# Mutating an antibody Fv against a glutaredoxin family protein

The target was a glutaredoxin family protein from Solirubrobacterales. Its site spanned a strand bearing valine, proline and phenylalanine, a helical patch with leucine and tyrosine, and several charged residues nearby.

Target sequence: MRTVVLYGREGCCLCEQARELLLRARARHPFELCERDIEQDEALHRAYLERIPVVTLDGVPAFELFVDEQELERLLGEPGGPRSSGPTQPGPAPAGPAPSPQAPRQ

Starting Fv: VH: EVQLVESGGGLVQPGGSLRLSCAASGFTLSSYYIHWVRQAPGKGLEWVASINLNVGIISYADSVKGRFTISADTSKNTAYLQMNSLRAEDTAVYYCARSPGFDPLGDEDEKQDYWGQGTLVTVSS VL: DIQMTQSPSSLSASVGDRVTITCRASQSVLFAVAWYQQKPGSAPSLLIYSAVFLASGVPSRFSGSRSGTDFTLTISSLQPEDFATYYCQQLSYNGTATFGQGTKVEIK

Co-folded model of the target and the binder:
Amino acid sequence: MRTVVLYGREGCCLCEQARELLLRARARHPFELCERDIEQDEALHRAYLERIPVVTLDGVPAFELFVDEQELERLLGEPGGPRSSGPTQPGPAPAGPAPSPQAPRQ
Amino acid sequence: EVQLVESGGGLVQPGGSLRLSCAASGFTLSSYYIHWVRQAPGKGLEWVASINLNVGIISYADSVKGRFTISADTSKNTAYLQMNSLRAEDTAVYYCARSPGFDPLGDEDEKQDYWGQGTLVTVSS
Amino acid sequence: DIQMTQSPSSLSASVGDRVTITCRASQSVLFAVAWYQQKPGSAPSLLIYSAVFLASGVPSRFSGSRSGTDFTLTISSLQPEDFATYYCQQLSYNGTATFGQGTKVEIK
Repeated sequence: MRTVVLYGREGCCLCEQARELLLRARARHPFELCERDIEQDEALHRAYLERIPVVTLDGVPAFELFVDEQELERLLGEPGGPRSSGPTQPGPAPAGPAPSPQAPRQ
Repeated sequence: EVQLVESGGGLVQPGGSLRLSCAASGFTLSSYYIHWVRQAPGKGLEWVASINLNVGIISYADSVKGRFTISADTSKNTAYLQMNSLRAEDTAVYYCARSPGFDPLGDEDEKQDYWGQGTLVTVSS
Repeated sequence: DIQMTQSPSSLSASVGDRVTITCRASQSVLFAVAWYQQKPGSAPSLLIYSAVFLASGVPSRFSGSRSGTDFTLTISSLQPEDFATYYCQQLSYNGTATFGQGTKVEIK
């Protein structure tokens, strides 16, 4: 089961927009959504305050500030898929551009 | 508690093959990114390949694509690196490693790296 | 593959000096960067994860920072035990784990 973590805080409009995008994506690509309040840790607050919402996919940073819905759908549909209902063959990594964490697009 | 142990290194002629093993204990290997990282004598670290069976990801560095295959056996909690068509430039100490996570609110175990002791591969006539 | 361009390749400094090592990622990696220390004959060990957080047990003289695709490791007051080689590493969702070229720190 893939895990998405959303870092944000109360009163963050961009965080609510990100949450809405993530919930729509979960309807099509099953994943666990965990939400973290950056106000709960001083180091996290200091590191992330000007970057929220921060979104990680399977423990790896995927977005900050804006979640690009098309890129989110691509990452969730790429190798590793939404479910491991038949983990596939170990094979070569996909050719072409790596799906990497990137800044959200409008 | 968490431990990674590499084995299978040795001397091999160019064009030959070796299979490296990375035996894991103290954690379920298939739930994490496991990396093979090599270091040629006197040189820096070079990432080789990665596997995470839980999310179905396998990746290779360009320098080894088509020649090396990473795999894992969940019943033995062990990752493997099959190295074919070996070349002199593949001579290195090979480490397996579990990288840290990115969540500072996560468990302390997931905020640490783990490395094996390394296993030497020498490709020479 | 994402390239991590690390500089300098080596430096010499005295005990007590402030040391700065930089990496630039060839494309955006957000904060998915770790810093490692490696001493001769040993595997690397983690200093910094997520670009800015200290790993457990690492002295507070070590710090990490990020500005866009530029990442910095700072040792605020160099100690004799800090002579080693340092590496940045990018970690991506697709499993790539590219290293910088390394920086050898020698203490005068």

Binder residues are labelled HC (heavy chain) or LC (light chain), and unlabelled residues are the target's. Numbering runs sequentially along each chain rather than following an antibody scheme. All structures and mutational effects came from computed predictions of the complex, not from measurement. Each mutant was built on the best design so far, the incumbent, and compared with it.

## HC F102D, HC D103S and LC L30I

HC Phe102, in CDR-H3, lay against Gly59, Val60 and Pro61, while HC Asp103 hydrogen-bonded to Tyr7 and formed a salt bridge with Arg36. LC Leu30, in CDR-L1, covered Pro61 through Glu64.

The mutant scored far below the starting design and had no reliable pose. Placing a carboxylate against a nonpolar surface while removing a salt bridge was plausibly costly, though the three effects could not be separated.

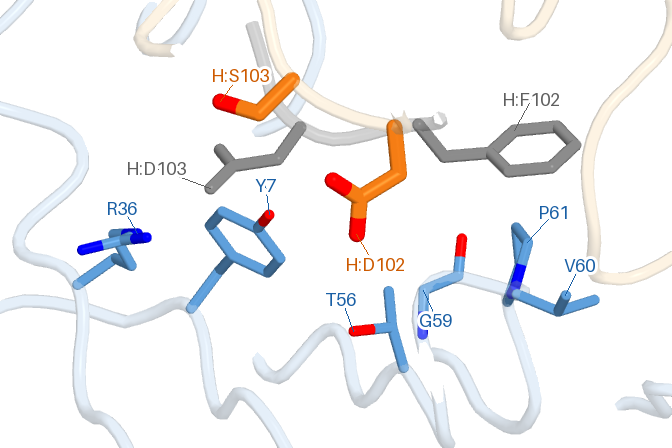
HC F102D and HC D103S are shown near Tyr7, Arg36 and Val60, with old side chains gray, new ones orange and target residues blue. Dashes in these pictures mark polar contacts in a single prediction; a bond that most other predictions lack is treated as absent in the text.

## HC P104F and LC V29M

HC Pro104 rested on Leu44, whereas LC Val29 had no consistent target contact.

This pair was predicted to bind worse, and its placement was uncertain. Proline restricts the backbone, so replacing it may have loosened CDR-H3, although methionine could also have disturbed CDR-L1.

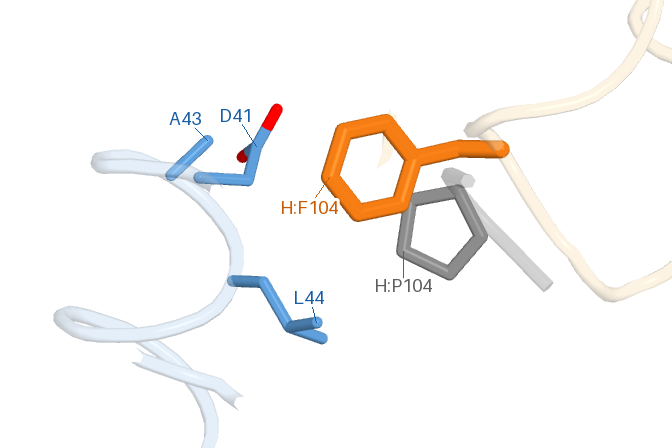
HC P104F is shown with Asp41, Ala43 and Leu44.

## HC D103E and LC F31W

HC Asp103 engaged Tyr7 and Arg36, and LC Phe31 sat against Tyr48, Val54 and Pro61.

The result was a poorer predicted binder without a dependable pose. Both mutations preserved chemical character but added size, suggesting that at least one position had little room to spare.

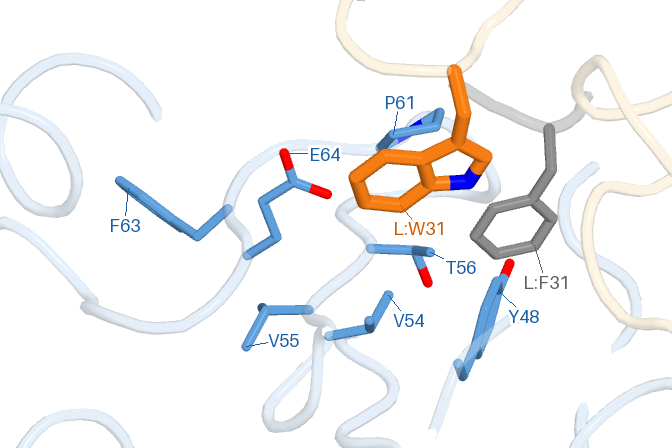
LC F31W is shown among Tyr48, Val54 and Pro61.

## HC F102S, LC V29R and LC F53D

HC Phe102 covered Gly59 through Pro61, and LC Val29 made no lasting contact. LC Phe53, in CDR-L2, lay along the helix at Ala43, Leu44, Ala47 and Tyr48.

The mutations were predicted to destabilize the complex greatly, and no clear binding mode emerged. Exchanging two aromatic rings for small polar groups probably sacrificed hydrophobic burial.

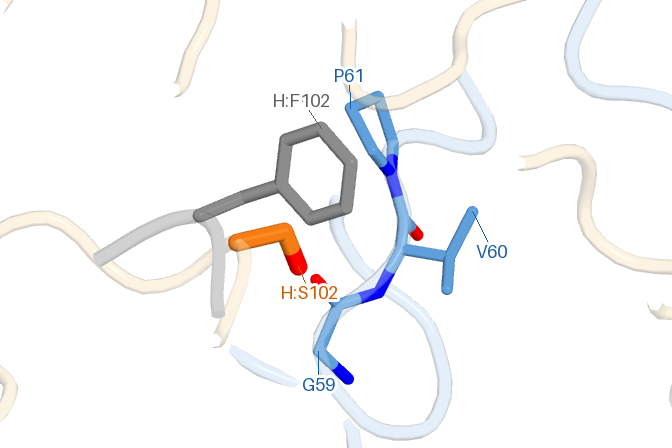
HC F102S is shown beside Gly59, Val60 and Pro61.

## LC L91W and LC A97V

Both positions lay in CDR-L3. LC Leu91 only grazed Val60, and LC Ala97 had no regular partner on the target.

The mutant scored above the incumbent, and both mutations were carried forward. LC Trp91 now packed against Val60, while LC Val97 remained off the interface. In the shifted pose, HC Tyr33 gained a hydrogen bond to the Asp58 backbone and HC Asp103 packed against Tyr7. The larger indole probably filled space beside Val60, though an indirect contribution from LC Val97 remained possible.

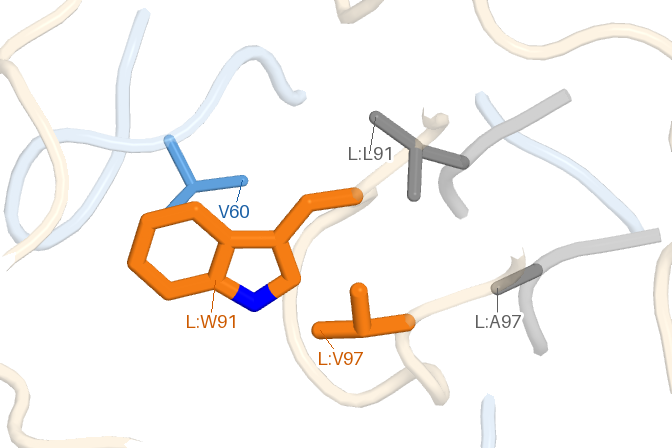
LC L91W and LC A97V are shown with Val60.

## HC V55G, HC F102P and LC N94F

HC Val55, in CDR-H2, touched Arg2 and Asp58, and HC Phe102 covered Gly59 through Pro61. LC Asn94 lay against Leu75 and Gly81, hydrogen-bonding to the latter's backbone.

Predicted binding was far worse. HC Pro102 retained only Gly59, HC Gly55 merely brushed Pro79, and LC Phe94 skimmed Glu71, Arg74 and Leu75. As the pose moved, HC Tyr33 lost Asp58 and Val60, and HC Asp103 stopped packing on Tyr7. Reduced coverage of the strand was a likely contributor.

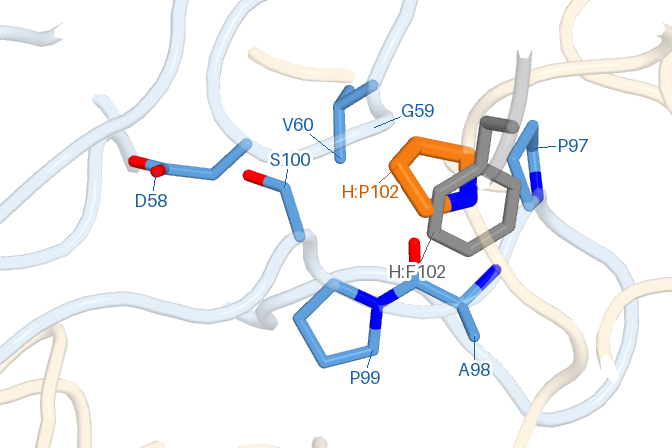
HC F102P is shown near Asp58, Gly59 and Val60.

## HC L105F and LC L30V

HC Leu105 contacted Arg36, Asp41 and Leu44, while LC Leu30 spanned Pro61 through Glu64.

This mutant fell far below the incumbent and could not be placed with confidence. Valine may have been too short to cover the strand, but the pairing left the effect of the new phenylalanine unresolved.

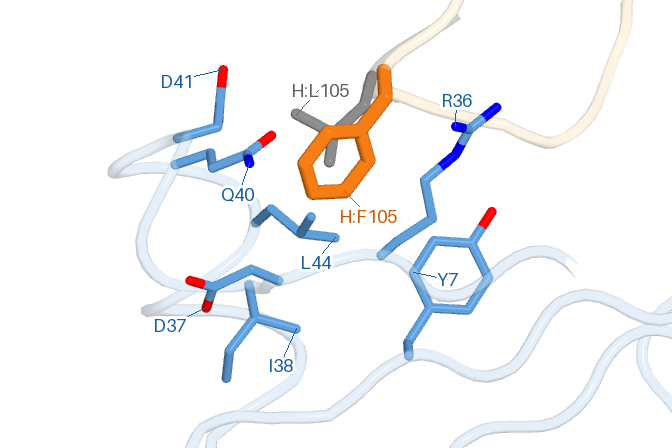
HC L105F is shown among Arg36, Asp41 and Leu44.

## HC N54S and LC F31P

HC Asn54 hydrogen-bonded to the backbone of Met1, and LC Phe31 met Tyr48, Val54 and Pro61.

The pair made a much poorer predicted binder, with no settled pose. Proline removed an aromatic surface and constrained the CDR-L1 backbone, either of which could have hurt. The shorter serine may also have failed to reach Met1.

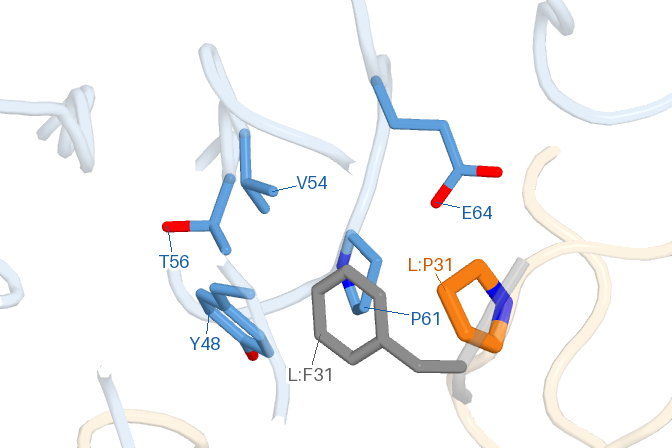
LC F31P is shown with Tyr48, Val54 and Pro61.

## LC F31P, LC A32G and LC S92T

LC Phe31 bridged Tyr48, Val54 and Pro61, with LC Ala32 also on Pro61. LC Ser92 touched Pro87 in the target's tail.

The mutant scored far below the incumbent. LC Pro31 and LC Gly32 made only glancing contacts, and LC Thr92 lost Pro87. The shifted pose brought HC Pro104 onto Tyr7 but cost HC Tyr33 its contacts with Asp58 and Val60. Shrinking adjacent side chains probably left Pro61 poorly covered.

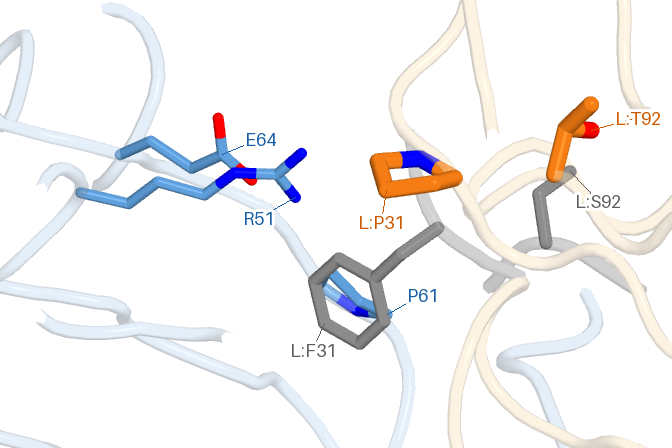
LC F31P and LC S92T are shown with Arg51, Pro61 and Glu64.

## LC F31P, LC W91F and LC N94D

LC Phe31 occupied the Tyr48, Val54 and Pro61 patch, LC Trp91 lay on Val60, and LC Asn94 met Leu75 and Gly81.

This combination was predicted to bind far worse. LC Pro31 kept only Pro61, LC Phe91 left Val60 to graze Pro90, and LC Asp94 moved to Gly86 and Pro87. HC Tyr33 again lost Asp58 and Val60. Three large drops now shared LC F31P, making it a strong suspect, although it was never tested alone.

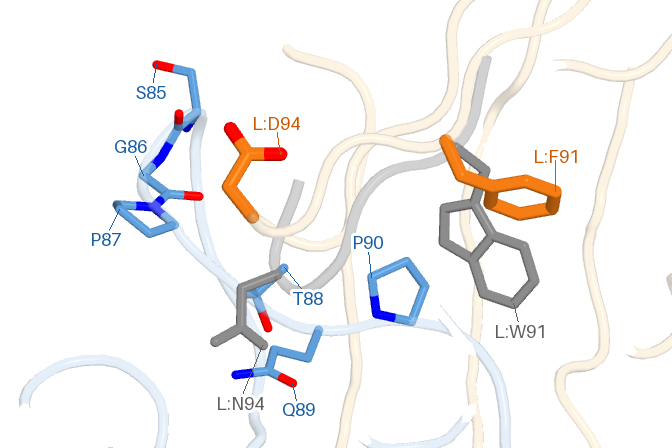
LC N94D and LC W91F are shown near Gly86, Pro87 and Pro90.

## HC V55I and HC L105G

HC Val55 leaned on Arg2 and Asp58, and HC Leu105 on Arg36, Asp41 and Leu44.

The mutant scored about level with the incumbent, which was retained. Both new residues touched the target only lightly. The pose shifted so that the HC Phe102 backbone hydrogen-bonded to Tyr48, while LC Phe53 lost Leu44. The new bond may have offset lost packing, or the HC Leu105 side chain may have contributed little.

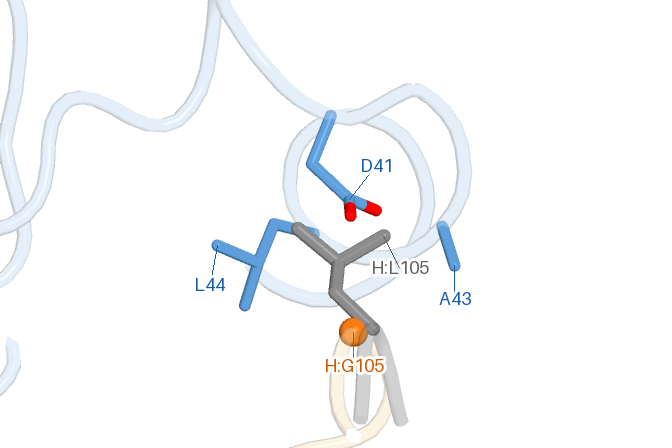
HC L105G is shown beside Asp41, Ala43 and Leu44.

## LC F53W and LC N94F

LC Phe53 rested on Ala43, Leu44, Ala47 and Tyr48. LC Asn94 touched Leu75 and hydrogen-bonded to the Gly81 backbone.

The pair was predicted to destabilize the complex. LC Trp53 kept the same helical partners, but LC Phe94 found no stable contact. LC Phe31 gained Arg51, while HC Asp103 lost Tyr7 and HC Leu105 lost Arg36. The bulkier indole may have displaced the binder, and phenylalanine could not replace asparagine's side-chain hydrogen bonding.

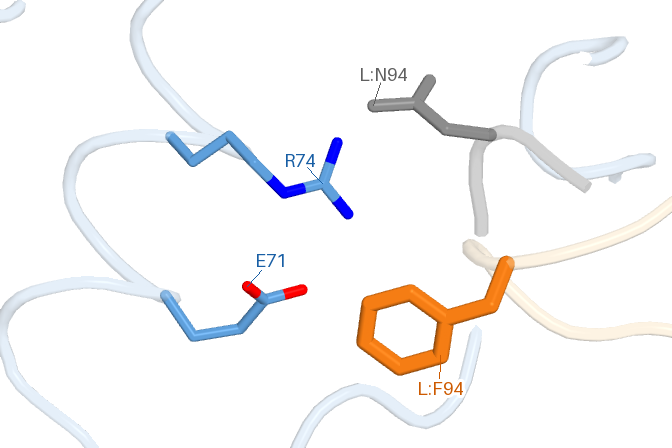
LC N94F is shown with Glu71 and Arg74.

## HC D103Y and LC Y93M

HC Asp103 held Tyr7 and Arg36. LC Tyr93 hydrogen-bonded to Arg2 and Asp58 and nestled against Leu57, Val60 and Leu75.

The mutant was a far poorer predicted binder, and its pose was unresolved. Tyrosine could not form the Arg36 salt bridge, and methionine had neither a ring nor a hydroxyl, so two anchors were probably weakened together.

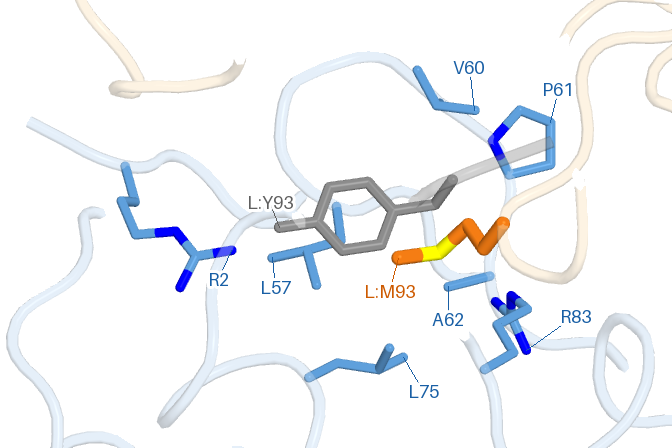
LC Y93M is shown among Arg2, Leu57, Val60 and Leu75.

## HC L105F, LC S92I and LC N94D

HC Leu105 met Arg36, Asp41 and Leu44. LC Ser92 touched Pro87, and LC Asn94 contacted Leu75 and Gly81.

The mutant was predicted to bind better and became the incumbent, with all three mutations kept. In an adjusted pose, HC Phe105 added Gln40 to its predecessor's contacts, LC Ile92 lay on Pro87, and LC Asp94 packed against Arg83. Greater nonpolar surface and an acid near arginine could each have helped. HC L105F and LC N94D had both appeared in mutants that scored far lower, suggesting that their companions caused those drops or that context mattered.

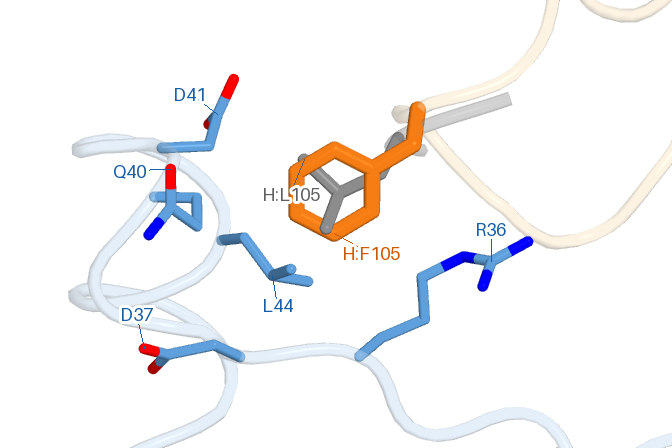
HC L105F is shown with Arg36, Gln40, Asp41 and Leu44.

## HC N52Y and LC L30I

HC Asn52, in CDR-H2, had no persistent contact. LC Leu30 covered Pro61 through Glu64 and reached Pro87.

This better predicted binder replaced the incumbent. HC Tyr52 only brushed Asp58, and LC Ile30 kept leucine's partners, so local contacts explained little. The gain may have come from the shifted pose, in which HC Phe102 picked up Gly59 and the backbones of LC Tyr93 and LC Gly95 hydrogen-bonded to Arg83 and Gly80, respectively. In hindsight, the first mutant's drop more likely reflected its HC mutations than LC L30I.

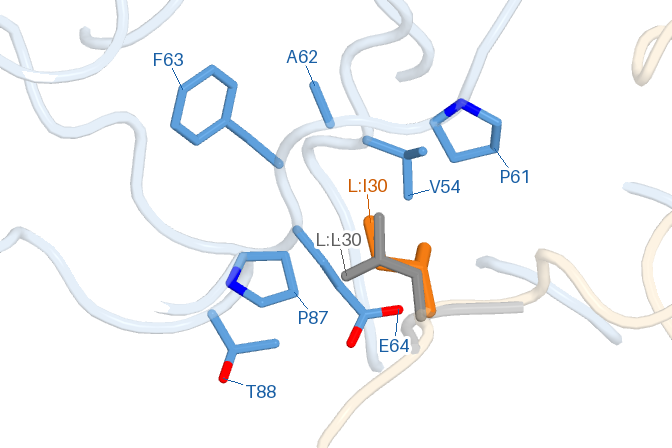
LC L30I is shown beside Pro61, Phe63, Glu64 and Pro87.

## LC F31S, LC F53P and LC Y93V

LC Phe31 now lay against Ala47, Tyr48 and Arg51, and LC Phe53 against Ala43 and Leu44. LC Tyr93 combined packing around Leu57, Val60 and Leu75 with hydrogen bonds to Arg2, Asp58, Pro61, Gly80 and Arg83.

The mutant scored far below the incumbent and adopted a different pose. LC Ser31 hydrogen-bonded to Glu64, and LC Pro53 moved to Ala47 and Tyr48. LC Val93 retained much of the packing but, of the hydrogen bonds, only the backbone link to Pro61. Losing three aromatic rings and most of that polar network probably outweighed the new bond.

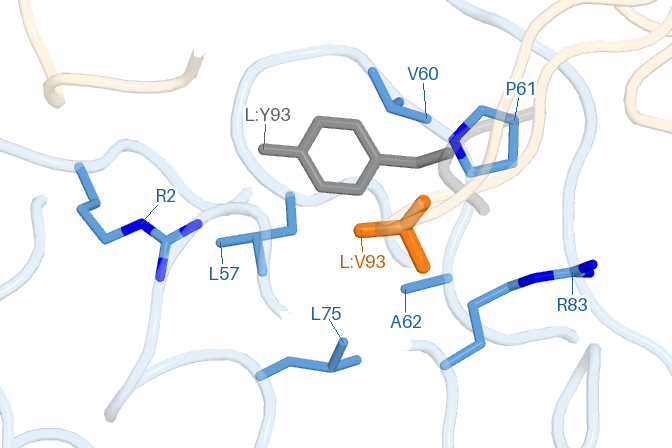
LC Y93V is shown among Arg2, Leu57, Val60 and Leu75.

## The final design and the target's preferences

The best design carried HC N52Y and L105F with LC L30I, L91W, S92I, N94D and A97V. It scored far above the start and had a confidently predicted interface.

Final Fv: VH: EVQLVESGGGLVQPGGSLRLSCAASGFTLSSYYIHWVRQAPGKGLEWVASIYLNVGIISYADSVKGRFTISADTSKNTAYLQMNSLRAEDTAVYYCARSPGFDPFGDEDEKQDYWGQGTLVTVSS VL: DIQMTQSPSSLSASVGDRVTITCRASQSVIFAVAWYQQKPGSAPSLLIYSAVFLASGVPSRFSGSRSGTDFTLTISSLQPEDFATYYCQQWIYDGTVTFGQGTKVEIK

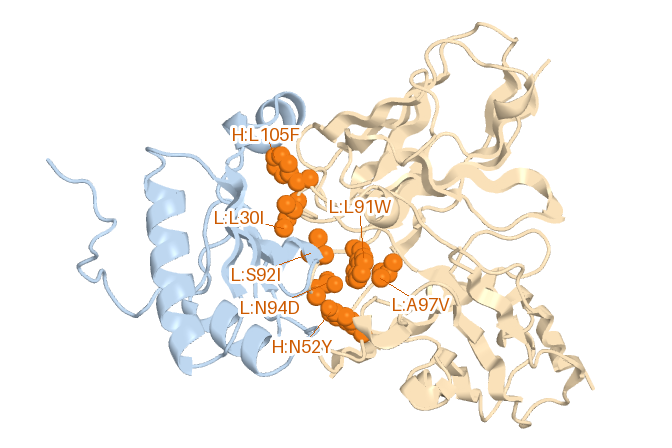
The whole final complex is shown with the target pale blue, the binder pale orange and side chains that differ from the start as orange spheres.

The predictions favored broad hydrophobic coverage of the strand from Val60 to Glu64, supplied by HC Phe102, HC Tyr33, LC Trp91 and leucine or isoleucine at LC 30. They favored phenylalanines at LC 31 and LC 53 against the helix, with HC Pro104 on Leu44. The preferred polar anchors were HC Asp103, facing Tyr7 and Arg36, and LC Tyr93, whose ring packed while its polar groups formed hydrogen bonds.

HC 105 was more permissive, and the target's tail accommodated LC Ile92 by Pro87 and LC Asp94 by Arg83. Mutants that put small, polar or proline residues in place of the central aromatics, replaced HC Asp103, or introduced tryptophan at LC 31 or LC 53 all scored lower. Because mutations always came in groups, these preferences remained inferences about each position.